A nanobody against a Sphingomonas TonB C-terminal domain

The target is a TonB C-terminal domain-containing protein from Sphingomonas, possibly just one domain of it.

Target sequence: MMALALQAAAVAPDVGPPRDWSALAPLPFTTQPDYPASLSSFVEDEVKAGHCVPPKRVDGLSQVDISLAVLIVPGGSVKRIVPQAIDCPTVEQYSAGLILKMSRDNIKASPATDTWYRTSMTFTWGK

The site centres on a helical face running from P89 to K101. Around it lie helical F42 and E46, a strand from K79 to P83, and loop residues H51 and R104. All structures and binding changes here are computed, not measured.

Starting nanobody: QVQLQESGGGLVQAGGSLRLSCAASGNPDDLYFMGWYRQAPGKEREFVAAISRDGYTSYADSVKGRFTISRDNAKNTVYLQMNSLKPEDTAVYYCASIPSEYWGQGTQVTVSS

The two are predicted to dock like this:
Amino acid sequence: MMALALQAAAVAPDVGPPRDWSALAPLPFTTQPDYPASLSSFVEDEVKAGHCVPPKRVDGLSQVDISLAVLIVPGGSVKRIVPQAIDCPTVEQYSAGLILKMSRDNIKASPATDTWYRTSMTFTWGK
Amino acid sequence: QVQLQESGGGLVQAGGSLRLSCAASGNPDDLYFMGWYRQAPGKEREFVAAISRDGYTSYADSVKGRFTISRDNAKNTVYLQMNSLKPEDTAVYYCASIPSEYWGQGTQVTVSS
Repeated sequence: MMALALQAAAVAPDVGPPRDWSALAPLPFTTQPDYPASLSSFVEDEVKAGHCVPPKRVDGLSQVDISLAVLIVPGGSVKRIVPQAIDCPTVEQYSAGLILKMSRDNIKASPATDTWYRTSMTFTWGK
Repeated sequence: QVQLQESGGGLVQAGGSLRLSCAASGNPDDLYFMGWYRQAPGKEREFVAAISRDGYTSYADSVKGRFTISRDNAKNTVYLQMNSLKPEDTAVYYCASIPSEYWGQGTQVTVSS
């Protein structure tokens, strides 16, 4: 009589992105997303409300940059998005949501295994 | 088209707890990131908490350690567990998609001293 004690399958650890994102390949969009200036207004409002660190100044404009690590499964779907921690949780989540929408049916990579990529967003607004 | 409906608000004494729910329907890609905002009388609407479909969370500093956001993807529902409530938490609480494209109608939370 065989014992019914089946060995439970090991749960693979849930691994985040590598610590160094500079080695990640750029997220390859099929069609480059359009980034209209209106996307920056939410970020401007969060900075004005004191929810973010002060923006940097570039060429007389206010600017916030954020990198995102994006996990792509075979077949090109997004599995996970991790925004860079910039001490601005609203902008971090906003940026991740935007990248998710821009990535829908729009990734030309089909990696053999789950693979991390890098992308970024830059928000600018003027005074 | 996305529809969001909040419930679970009410009157509670300081130090008490409430659990808010947000039932969501619509295109799953529009519901990947969901969150809670609140608006007190005479104040701007402010971020409270957010959660992604894969469970990544973030919180406003004013609620860290007291509030917990969670979601049940099978029910398409997002929850906000609010503990150690203070009078300053009194507001209308709104469920929203992120980026903030769709909003619920809000549920009132009142914390008495």

Numbering is sequential along each chain, not by an antibody scheme. At the start, binder F33, I98 and P99 rest on the helical face, while binder D30, D54 and E101 form salt bridges with target lysine and arginine.

1. With Y56→D and I98→F, the predicted grip on the target is far tighter. In CDR2, D56 trades tyrosine's contacts with target P83 and Q93 for a salt bridge to R80. In CDR3, position 98 moves from target Q93 to F42 and Y94, natural partners for an aromatic ring. The binder shifts, and its E101 loses a salt bridge to target K101. Either swap could drive the gain, and both enter the current lead.

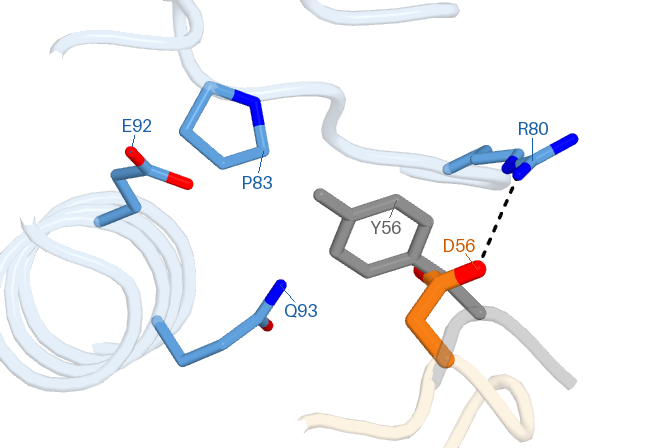
Y56→D near target R80, P83 and Q93, with the old side chain gray, the new one orange and target residues blue. Throughout, dashed lines are the polar contacts of just the one model drawn; the text follows the consensus of the predictions, so the two can differ.

2. Were the binder to take on Y32→F, F33→W and P99→L, the predicted result would be a large loss of binding. In CDR1, F32 no longer holds tyrosine's place against target A96, G97 and L100. The bulkier W33 reaches target F42 and Y94, and L99 keeps proline's partners, but framework contacts with target E46 and H51 disappear. The current lead stays.

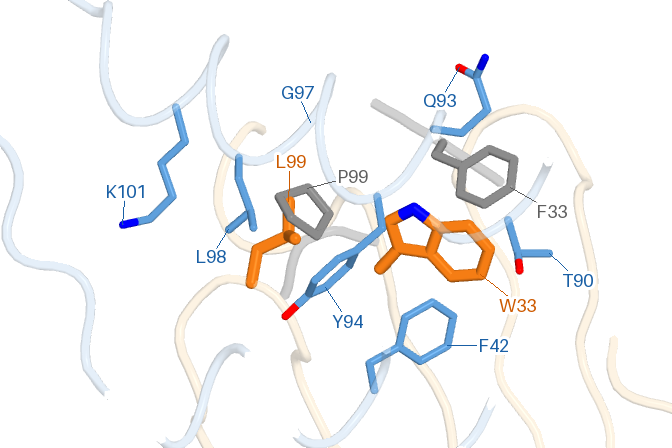
P99→L and F33→W beside target F42, Q93, Y94 and L98.

3. With F33→K and P99→V installed, the binder is expected to prove far inferior. No reliable pose emerges, so the new contacts are unknown. Plausibly, lysine is a poor substitute for a ring lying on target T90 and Q93, or the loop misses proline's rigidity.

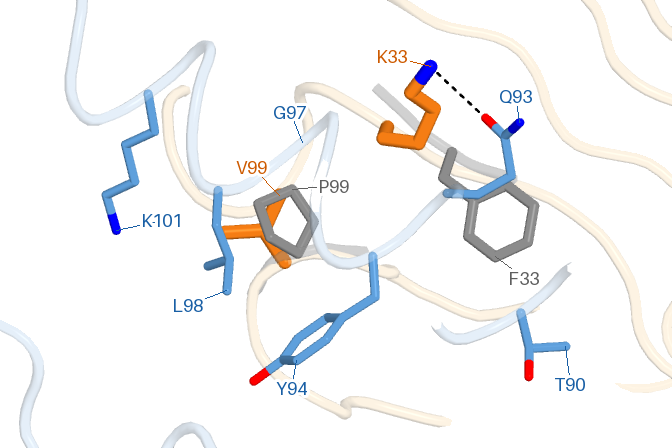
P99→V and F33→K near target T90, Q93, Y94 and L98.

4. With D29→H and P99→F, predicted engagement fades sharply. Again the model cannot place the binder with confidence. The swaps remove an acid paired with target R104 and a proline seated on target Y94, G97 and L98, and their effects cannot be separated.

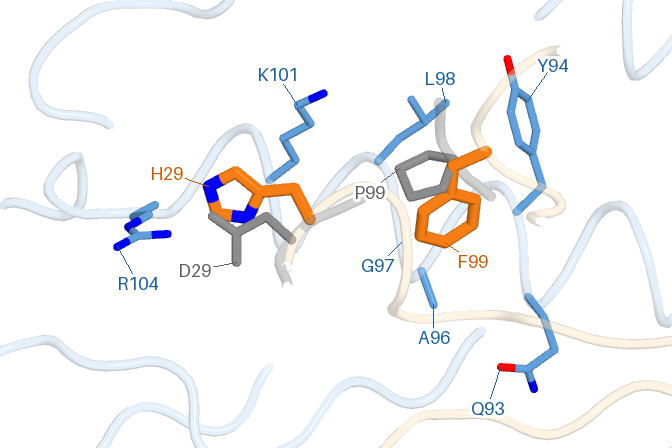
P99→F and D29→H near target G97, L98, K101 and R104, with the variant overlaid on the earlier pose.

5. The Y32→S, R53→W, D56→L variant has a tighter predicted grip. R53 touched target L100, whereas W53 also spreads along the strand from V78 to I81 in a shifted pose. Removing a positive charge near target K79 and R80 may help. L56 gives up the salt bridge but still leans on target R80, and little S32 only grazes target G97 and L100. The three go forward together as the current lead.

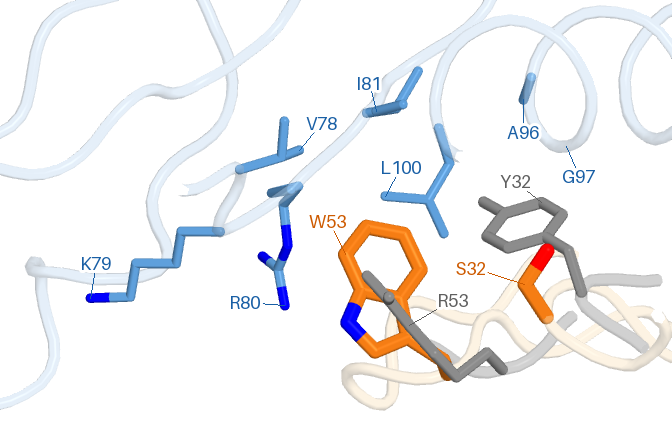
R53→W and Y32→S beside target K79, R80, I81 and L100.

6. Adding S32→Y and E101→I is predicted to improve binding. The restored tyrosine covers target I81, A96, G97 and L100 and hydrogen-bonds to the I81 backbone. Binder E101 sat against target F42, close to the like-charged E46. Isoleucine removes that likely repulsion and lays a hydrophobic side chain on F42 and Y94. Although binder W53 lets go of target V78 and K79, this variant becomes the current lead.

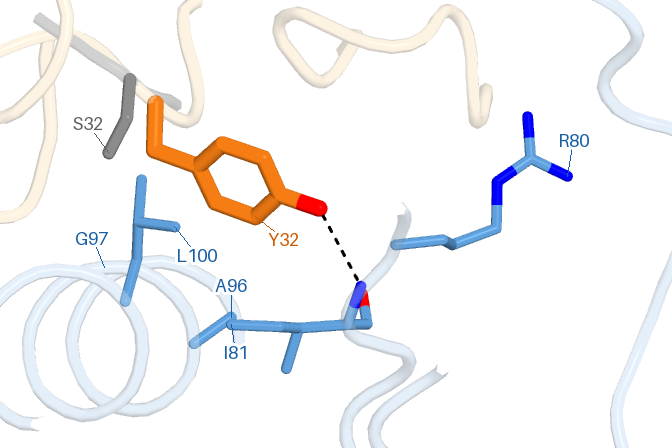
S32→Y among target I81, A96, G97 and L100.

7. With F98→L and P99→T, the model expects a far inferior binder. Leucine keeps target F42 and Y94 but loses the ring's reach to T90 and Q93. Threonine remains by target G97 and L98, exchanging K101 for Y94. The binder docks differently, and the current lead is unchanged.

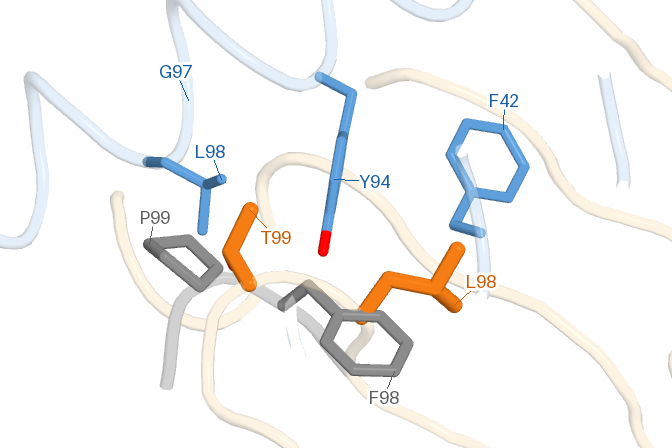
P99→T and F98→L near target F42, Y94, G97 and L98, with the old binder overlaid on the new pose.

8. Engagement of the Y32→N, L56→R, S100→A variant likely fades a great deal. N32 retains only target L100, dropping the backbone hydrogen bond. R56 finds a salt bridge with target D14 but brings positive charge close to R80, and binder D54 loses its backbone bond to that arginine. Binder position 100 makes no lasting contact either way, so the other two swaps are the likelier causes.

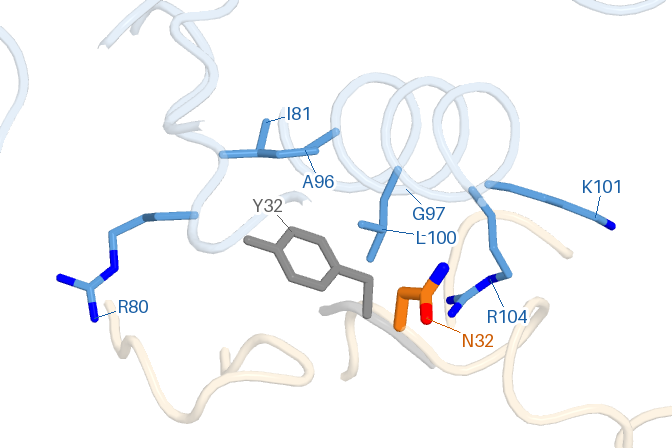
Y32→N near target I81, A96, G97 and L100.

9. With F98→L and I101→G, the computed grip is far looser. No dependable pose is found. Both original side chains covered target F42 and Y94, so shrinking them together probably leaves that aromatic patch poorly covered.

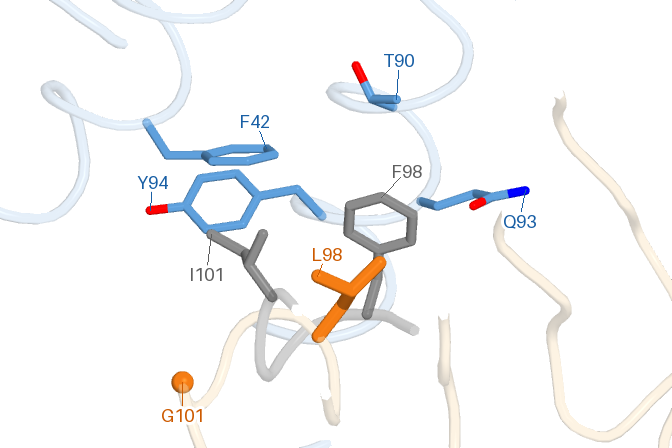
F98→L and I101→G beside target F42, T90, Q93 and Y94.

10. Were the binder to carry D29→S, D54→E and P99→I, a large loss of binding would be expected. In a different pose, S29 replaces the salt bridge to target R104 with a hydrogen bond. E54 keeps its charge, yet loses aspartate's salt bridge and backbone bond to target R80 and merely brushes Q93. I99 retains proline's partners, hinting that proline matters for loop shape more than for contact.

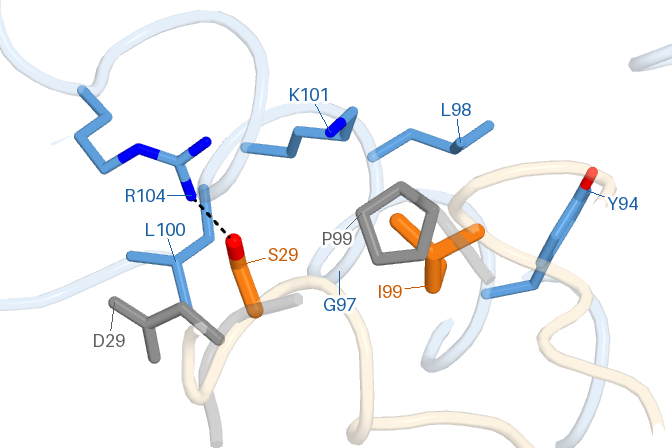
P99→I and D29→S near target G97, L98, K101 and R104, with the old binder overlaid on the new pose.

11. With Y32→E and F33→L installed, the binder is predicted to be inferior. E32 leaves target I81, A96 and G97 for a salt bridge with R104, while L33 keeps target Q93 and A96 and adds G97. As the binder moves, its D29 loses R104 and its Y37 loses target T90. The new charge pairing apparently does not cover these costs.

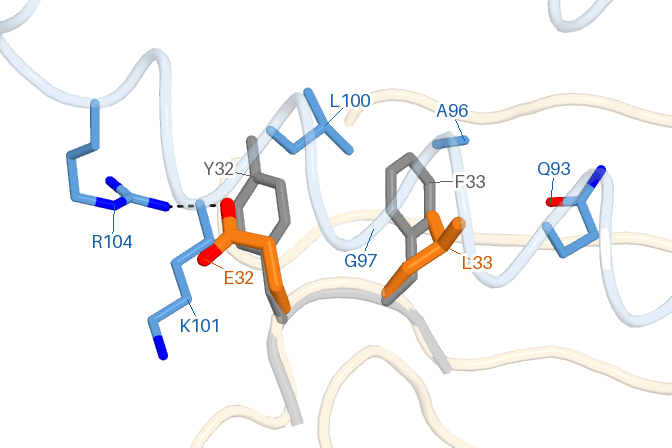
Y32→E and F33→L near target Q93, A96, L100 and R104, with the old binder overlaid on the new pose.

12. Predicted engagement of the L56→F, F98→L variant falls steeply. F56 leaves target R80 and V82 and only skims Q93. Binder L98 again lacks target T90 and Q93, and the displacement pulls binder Y32 off target I81.

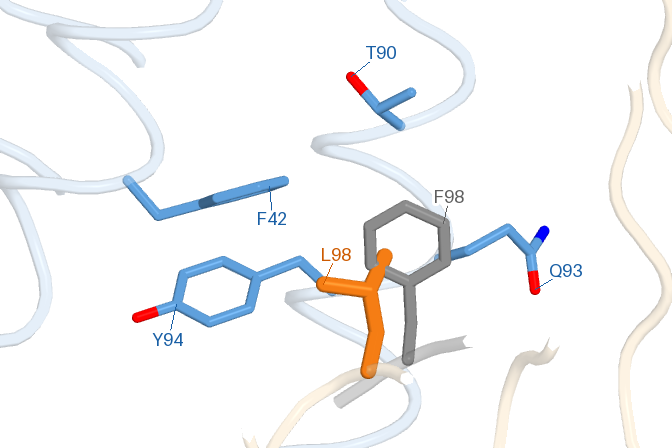
F98→L beside target F42, T90, Q93 and Y94.

13. The D29→Y, L56→F variant's modelled grip is about the same. Y29 exchanges the salt bridge to target R104 for nonpolar contact with L100, K101 and R104. F56 keeps leucine's place on target R80 and V82. Its tolerance here points to F98→L as the main problem in variant 12. The current lead is kept.

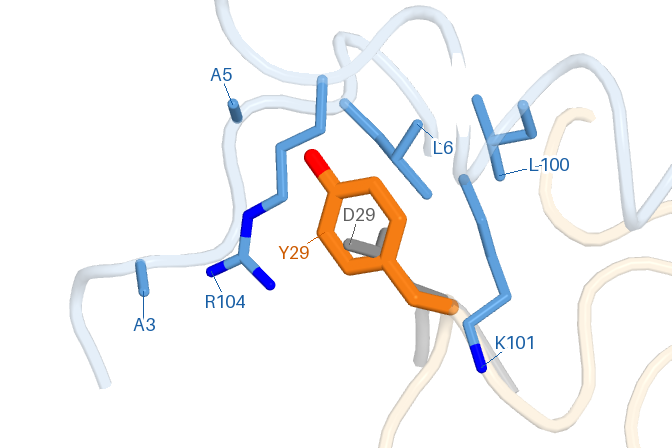
D29→Y near target L100, K101 and R104.

14. Taking on D29→E and F98→S is predicted to weaken binding. E29 preserves the salt bridge to target R104, which makes serine the likelier cause. S98 touches target Q93 and hydrogen-bonds to the Y94 backbone but abandons F42 and T90. Framework Y37 and W103 also lose contacts with target T90.

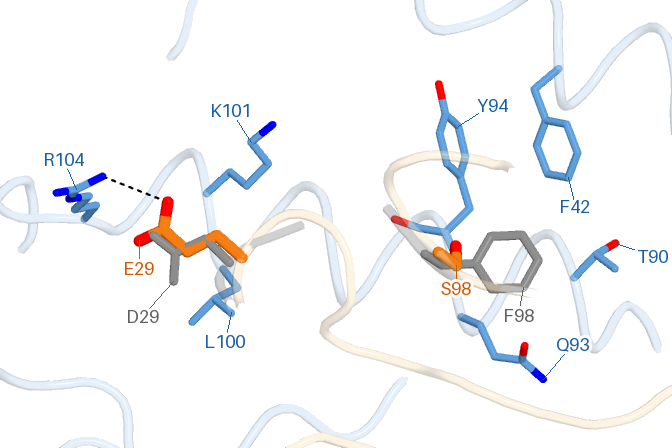
F98→S and D29→E with target F42, T90, Y94 and R104.

15. With F33→P and F98→Q in place, the prediction is a much poorer binder. P33 holds target Q93 but loses A96, and Q98 keeps only target Y94. With both rings gone the binder slides, and its Y32 comes away from target I81 and A96.

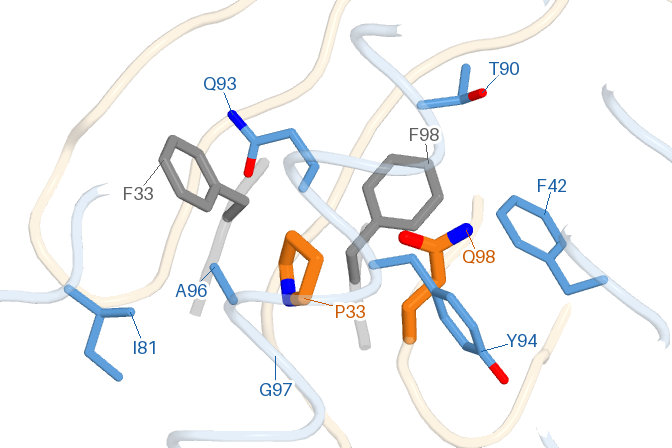
F98→Q and F33→P near target F42, Q93, Y94 and A96.

16. The D29→H, F98→L variant's engagement likely drops sharply. H29 touches target R104 without a salt bridge, and binder L98 is again confined to target F42 and Y94. The binder resettles, breaking hydrogen bonds from its Y32 and Y37 to the target backbone. The contacts do not explain why leucine variants at 98 fare worse than the serine one.

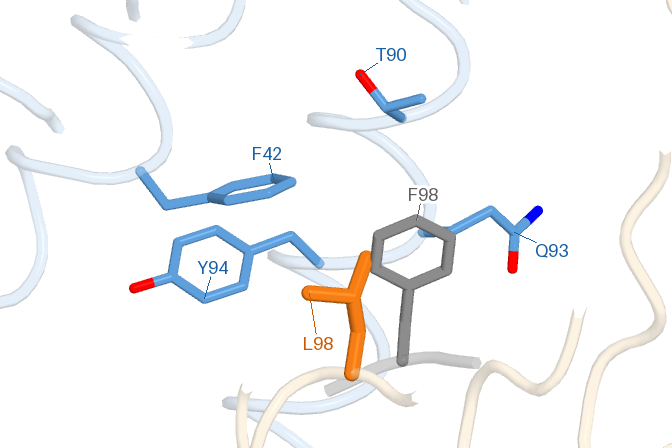
F98→L with target F42, T90, Q93 and Y94.

Variant 6 is the best design overall. It carries R53→W, Y56→L, I98→F and E101→I, has a confidently modelled interface, and is predicted to bind far better than the starting nanobody.

Final sequence: QVQLQESGGGLVQAGGSLRLSCAASGNPDDLYFMGWYRQAPGKEREFVAAISWDGLTSYADSVKGRFTISRDNAKNTVYLQMNSLKPEDTAVYYCASFPSIYWGQGTQVTVSS

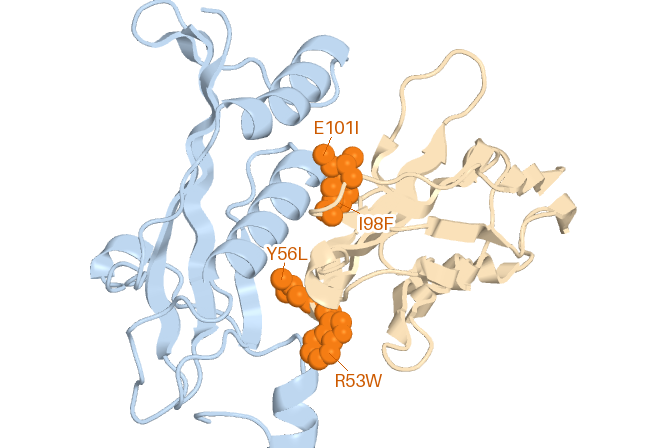
The final complex, with the target pale blue, the binder pale orange and side chains that differ from the start as orange spheres.

The predictions favor hydrophobic cover on this target's helical face. Binder 98 suits phenylalanine, spanning target F42, T90, Q93 and Y94, with nonpolar I101 beside it in place of an acid near target E46. Binder 32 suits tyrosine, whose ring lies on the helix while it hydrogen-bonds to the target I81 backbone. Binder F33 and P99 are best kept, since every variant replacing either scores worse, though always alongside other swaps.

At the edges, the models favor binder D30 against target K101 and D54 against target R80, with framework Y37 and R45 holding target T90 and E46. Binder 56 accepts leucine or phenylalanine, and 29 can trade its acid for tyrosine. W53 arrives with a predicted gain, but its own contribution is uncertain. The predictions discourage smaller side chains at binder 98, positive charge next to target R80, and giving up central aromatic contacts for a peripheral salt bridge.